Mutations in a minibinder against a bacterial four helix bundle protein

The target is a bacterial four helix bundle protein: MDFRDLDVWNLSMDLVEDVYKVTKALPKSEMFGLIDQMRRASISIPSNIAEGNGRQHSREYINFLYIALGSLLELITQTELARRLDYISSEQSLLITEKCTTINKMLRALIRAIKKDRVR

The starting minibinder is: SKSSKLLEIALDALRKVLKNFKEIIEEIDEDDDDDDDDEDIEDVKKHLKKVLSRIPGMFARLLLKLGDDDAVDKLFAFFKRYLS

In silico complex, binder last:
Amino acid sequence: MDFRDLDVWNLSMDLVEDVYKVTKALPKSEMFGLIDQMRRASISIPSNIAEGNGRQHSREYINFLYIALGSLLELITQTELARRLDYISSEQSLLITEKCTTINKMLRALIRAIKKDRVR
Amino acid sequence: SKSSKLLEIALDALRKVLKNFKEIIEEIDEDDDDDDDDEDIEDVKKHLKKVLSRIPGMFARLLLKLGDDDAVDKLFAFFKRYLS
Repeated sequence: MDFRDLDVWNLSMDLVEDVYKVTKALPKSEMFGLIDQMRRASISIPSNIAEGNGRQHSREYINFLYIALGSLLELITQTELARRLDYISSEQSLLITEKCTTINKMLRALIRAIKKDRVR
Repeated sequence: SKSSKLLEIALDALRKVLKNFKEIIEEIDEDDDDDDDDEDIEDVKKHLKKVLSRIPGMFARLLLKLGDDDAVDKLFAFFKRYLS
């Protein structure tokens, strides 16, 4: 199965686009701080989904999905910080965090499905 | 104060993310795999801790701009205590 067929990968690519759009609102002094960190965290999510999907062993796939979950938690925290510092609006924050919530549910469901299919 | 409010925000955010991280670790540990390679699981945990370690750094940079070194120390002490 090609990772491009995964709903979670496609939604995470949409999340990257939203993060790049939203981080344009941050002050330029954050270019190598919060802007860079948010963009890197967002990219890491679809990257790890794709990398895991390409592995032969389901354990490796699960491991990459847990790494993607870690990056998702990082991005959620960074987005909340940006909102509390008034760098972004509540609406911009919600745009990101609604997708993060959906992706979190999808990643956990995918991990459970892979674990179920691990027959020896 | 401004730095006091930022520290409260930082500690609340850390508490929430560390709780979610702990839940992920518990899920990993509950994986009863008779083939298990404890090295692979420990590598995933190590990576997650490394990702998580970036979060106090974000807050520390902002607290340092406000000149509150004591708040930075409290932030890292909280983070280290949770991970120990």

All structures and outcomes here are computed predictions, and none has been checked by experiment.

The first variant, D32G+V44T+L62F, is predicted to stabilize the complex. On binder helix 2, Leu62 lies against target Leu81 and Leu85, while the larger Phe62 meets Leu85 and Tyr87, a reasonable setting for an aromatic ring. Thr44 loosens the valine's contact with target Asn63, and position 32 has no lasting contact either way. The individual effects cannot be separated, and all three mutations enter the parent sequence.

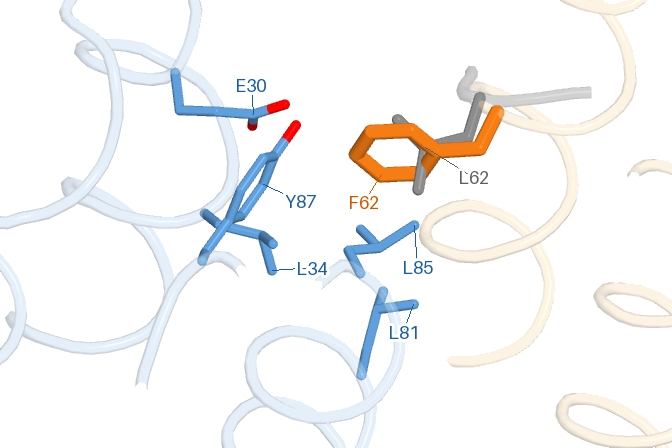
L62F, with the old side chain in gray, the new one in orange, and target residues including Leu81, Leu85 and Tyr87 in blue. Each close-up shows one of several predicted models, with close polar atoms joined by dashes; the description keeps to bonds found in a majority of the models.

With D40L, the binder is expected to rank above the parent sequence. Asp40, on helix 2, only grazes target Arg59 and Asn63, whereas leucine rests against Glu60 and Asn63, and binder Thr44 also settles onto Asn63. Adding packing while removing a negative charge near Glu60 may explain the gain. The mutation is kept.

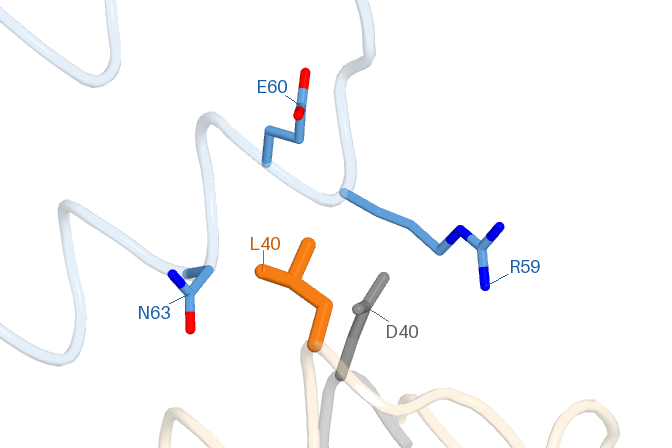
D40L beside target Arg59, Glu60 and Asn63.

For D35N+R54H+R61F, predicted binding deteriorates sharply. Three salt bridges disappear: from Asp35 in the binder loop to target Arg59, and from Arg54 and Arg61 on helix 2 to target Glu74 and Glu30, respectively. The replacements hardly engage the target, so lost charge pairing is the likely cause.

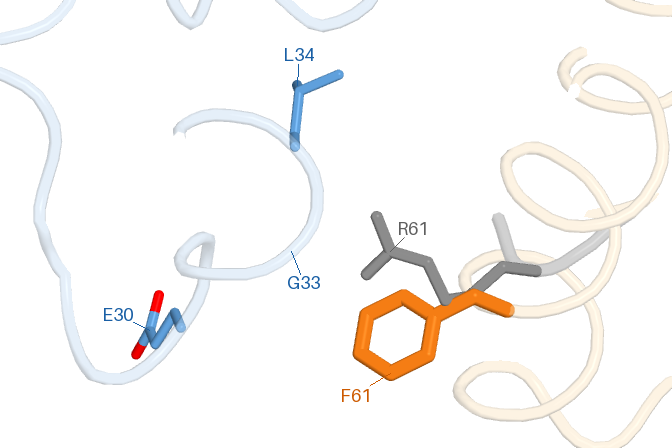
R61F beside target Glu30, Gly33 and Leu34.

D12Y+V17I+V51N strongly destabilizes the modelled complex. On helix 1, Tyr12 and Ile17 actually make closer contact than their predecessors, with target Arg84 and Leu73 respectively. On helix 2, however, Asn51 gives up the valine's packing against target Glu74, and binder Phe62 loses a contact with Leu81. These losses may outweigh the gains, but no single mutation can be blamed.

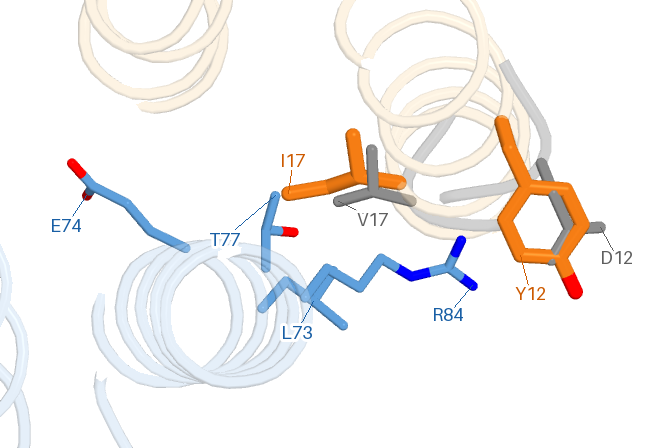
V17I and D12Y with target Leu73, Glu74, Thr77 and Arg84.

With I41T, the binder is predicted to fall far below the parent sequence. Ile41, on helix 2, has no persistent target contact here. Threonine adds a hydrogen bond to target Arg59, and binder Lys65 gains a salt bridge to Glu30, so the contacts do not explain the drop. Perhaps the isoleucine supports the binder's own fold.

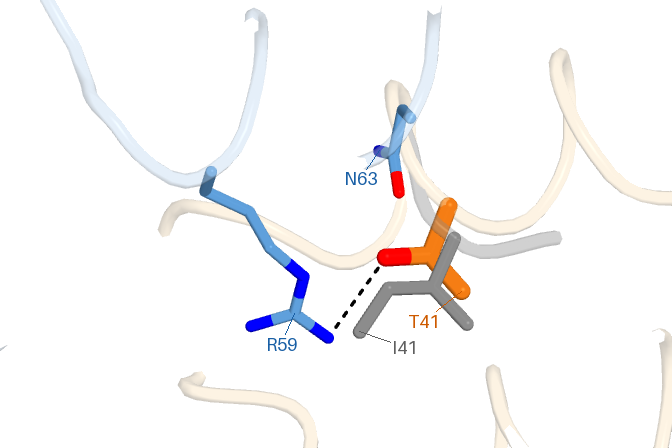
I41T near target Arg59 and Asn63.

For the A13R variant, computed binding weakens. Ala13, on helix 1, stays clear of the target, while arginine reaches a salt bridge with target Glu80 but also brings its positive charge close to target Arg84. That repulsion may cost more than the bridge returns. Binder Phe62 also shifts from Tyr87 to Arg84.

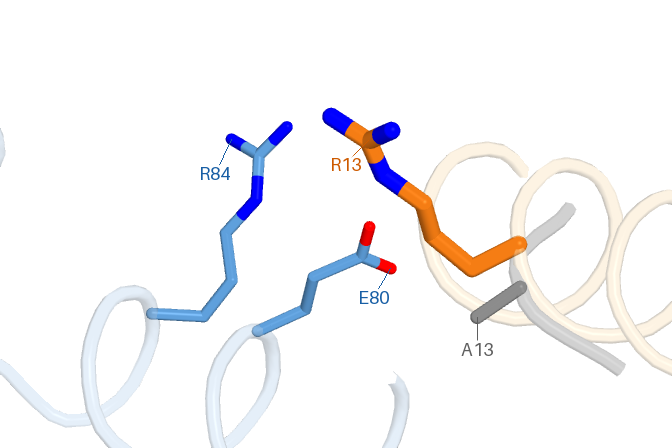
A13R with target Glu80 and Arg84.

F21I+L48Y+R54N is predicted to destabilize the complex. Phe21, on helix 1, covers target Gly70 and Leu73, and isoleucine keeps only a faint contact with Leu73. On helix 2, Tyr48 packs against target Tyr66 and Gly70 and hydrogen bonds to their backbone, where leucine merely brushes past. Asn54 reduces the salt bridge with target Glu74 to a hydrogen bond. The tyrosine's new contacts apparently fail to compensate.

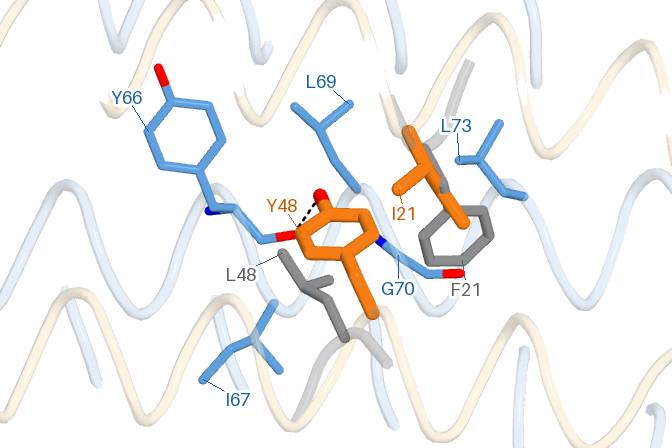
L48Y and F21I with target Tyr66, Gly70 and Leu73.

With R54H alone, the binder is expected to rank below the parent sequence. Histidine, shorter than arginine and mostly uncharged, loses the salt bridge to target Glu74 and finds no other partner. This argues that the bridge matters. The drop is smaller than for D35N+R54H+R61F, suggesting that at least one of those other mutations also carries a cost.

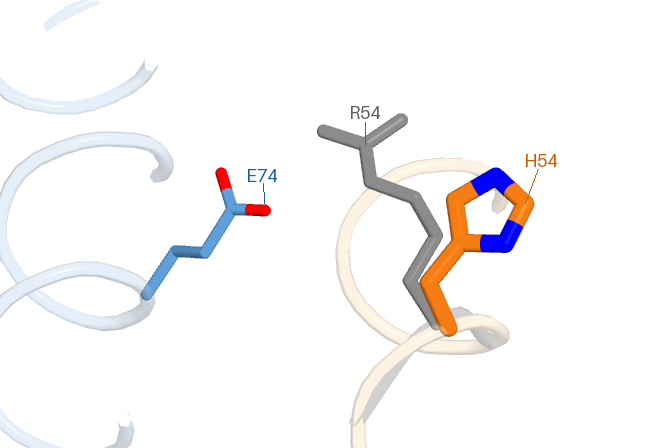
R54H opposite target Glu74.

For V51K+L52A, modelled binding deteriorates. Lys51 retains the valine's packing against target Glu74 and adds a salt bridge to it, a hydrogen bond to Ser71 and contact with Gly70. Its helix 2 neighbor at position 52 has no steady target partner as leucine or alanine, so trimming it may disturb packing within the binder. Contacts also rearrange further off, with binder Lys65 replacing Arg61 at target Glu30.

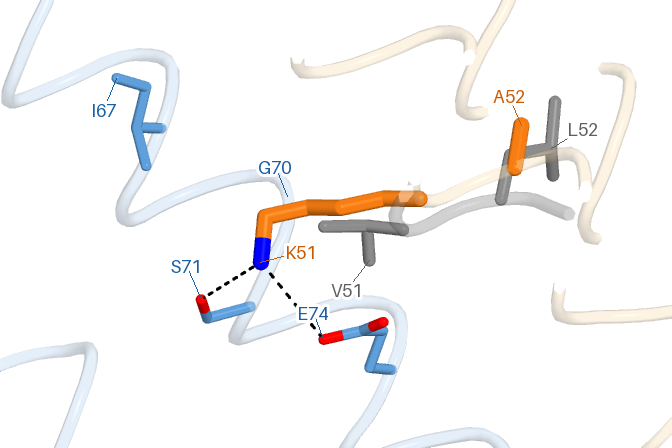
V51K and L52A with target Ile67, Gly70, Ser71 and Glu74.

I9S+L66K stabilizes the predicted complex. On helix 1, the packing of Ile9 against target Arg84 becomes a hydrogen bond from serine. On helix 2, Lys66 hydrogen bonds to the backbone of that same arginine, where leucine has no lasting contact. Binder Phe62 moves from Tyr87 to Arg84, Val17 closes onto target Thr77, and Arg61 loses its bridge to Glu30. Polar groups seem to suit the surroundings of Arg84, though either mutation could be responsible. Both join the parent sequence.

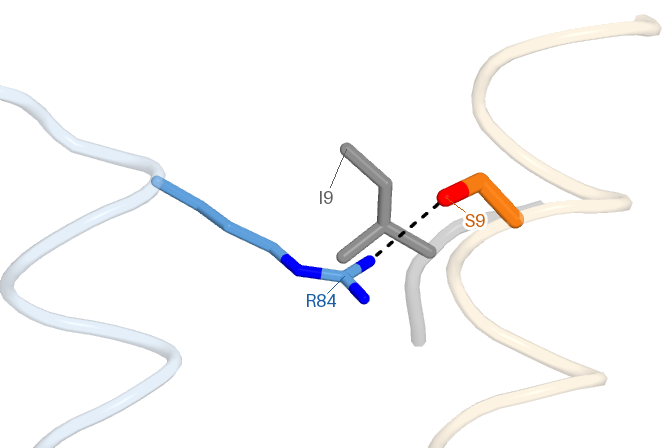
I9S beside target Arg84.

With V17E+L48F, the binder is computed to rank far below the new parent sequence. Glu17 keeps the valine's contact with target Thr77 and adds a hydrogen bond, while Phe48 presses more closely than leucine on target Tyr66 and Gly70. Meanwhile, binder Phe21 loses its hold on Gly70. Partial burial of a charge at position 17, or crowding by the ring at 48, could account for the result.

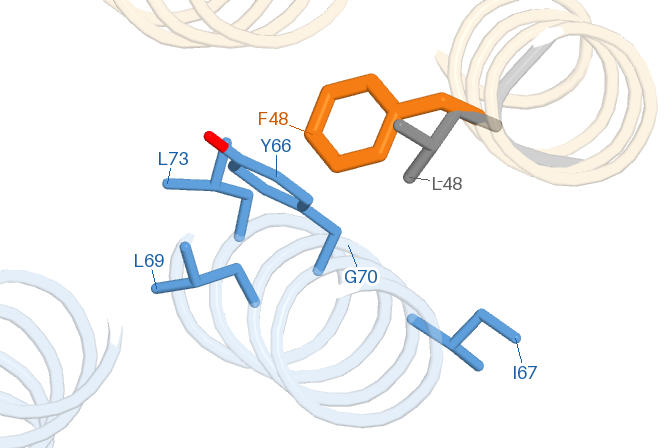
L48F with target Tyr66, Gly70 and Leu73.

For V51K alone, predicted binding is essentially unchanged. Lysine again adds contacts with target Gly70 and Ser71 and a salt bridge to Glu74, while binder Met58 loses contact with Glu74. The cost of stripping water from the charges may cancel the gain. This points to L52A as the liability in the earlier pair, although the parent sequence has since changed. Val51 stays.

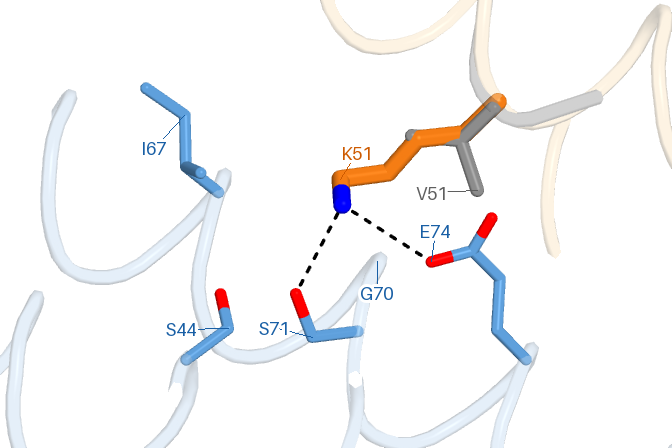
V51K with target Gly70, Ser71 and Glu74.

F21A is predicted to destabilize the complex severely. Alanine loses target Gly70 and scarcely reaches Leu73, and a new contact between binder Leu52 and Leu73 does not rescue it. A glycine leaves a hollow on a helix surface, and the phenylalanine ring probably fills this one. That reading also fits the earlier loss in the variant containing F21I.

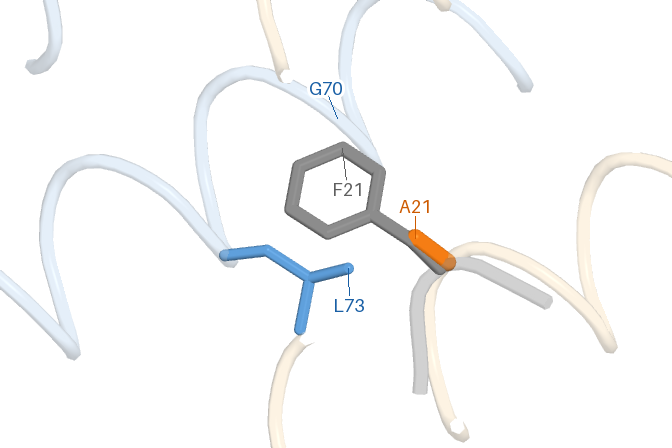
F21A opposite target Gly70 and Leu73.

With K5R+M58N, the binder is expected to rank alongside the parent sequence. Position 5, on helix 1, stays off the target. Met58, on helix 2, lies against target Glu74 and Gln78, whereas asparagine keeps the Gln78 packing and hydrogen bonds to Gln37 and Gln78. Binder Arg61 also regains its bridge to Glu30. Polar contacts seem a fair exchange for the methionine's bulk, but neither mutation is kept.

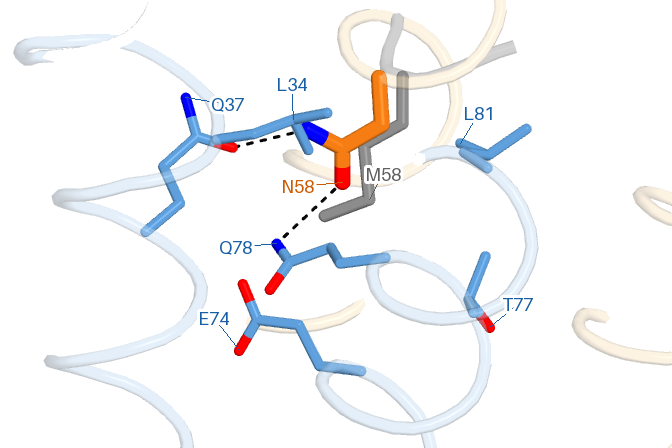
M58N with target Gln37, Glu74 and Gln78.

For the E27A variant, computed binding stays about the same. Alanine, on helix 1, preserves the glutamate's packing against target Tyr66 but loses its salt bridge to Arg108. That bridge may be worth little, or the restored pairing of binder Arg61 with target Glu30 may offset it. The parent sequence retains Glu27.

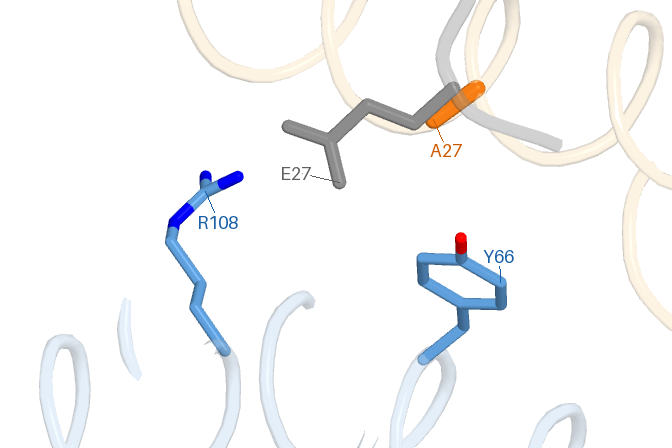
E27A with target Tyr66 and Arg108.

V17I+D29E+V51K leaves the modelled complex about as stable as before and is not carried forward. Ile17 sits more loosely than valine against target Thr77, position 29 on helix 1 remains out of contact, and Lys51 repeats its interactions with target Gly70, Ser71 and Glu74. Since V17I appears tolerated here, D12Y or V51N is the likelier source of the earlier large loss, allowing for the different parent sequence.

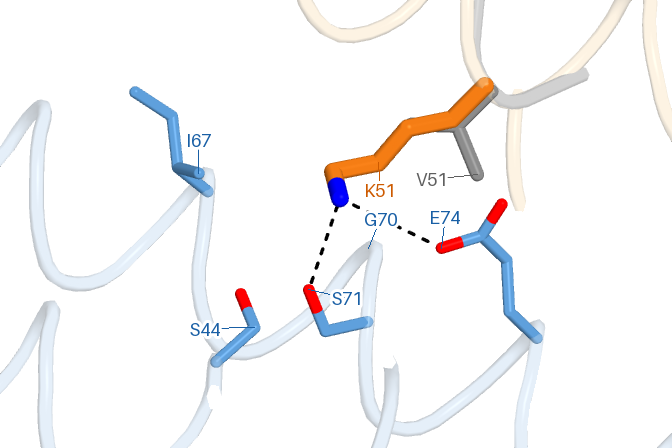
V51K near target Ile67, Gly70, Ser71 and Glu74.

The best design carries I9S+D32G+D40L+V44T+L62F+L66K. It is predicted to bind far better than the starting minibinder, and its interface is modelled with confidence.

Its sequence is: SKSSKLLESALDALRKVLKNFKEIIEEIDEDGDDDDDDELIEDTKKHLKKVLSRIPGMFARFLLKKGDDDAVDKLFAFFKRYLS

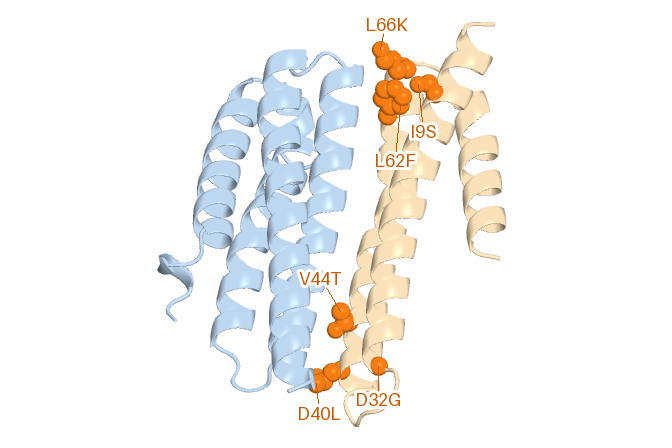
The final complex, with the target in pale blue, the binder in pale orange and the side chains that differ from the start as orange spheres.

For this target, the predictions favor a largely hydrophobic binder face with polar and charged groups around it. The clearest needs are a large side chain such as Phe21 over target Gly70 and Leu73, a long positive one such as Arg54 opposite target Glu74, and a hydrophobic Ile41, which in the final complex rests against target Arg59. Binder Ile24 and Ile28 against target Tyr66, and Phe59 and Phe62 along the stretch from Thr77 to Leu85, extend the packing, though none is tested alone. Leucine is preferred to aspartate at binder position 40, near target Glu60 and Asn63, and the Ser9 and Lys66 pair suits target Arg84.

Binder positions 27, 51 and 58 look more permissive, accepting alanine, lysine and asparagine respectively. The predictions argue against shrinking Phe21, making position 41 polar, removing the charge at 54 or placing arginine at 13 beside target Arg84. Less directly, they discourage trimming Leu52, removing the charges of Asp35 and Arg61 together, and combining an acid at 17 with a ring at 48. An added hydrogen bond or salt bridge is not by itself enough to improve predicted binding.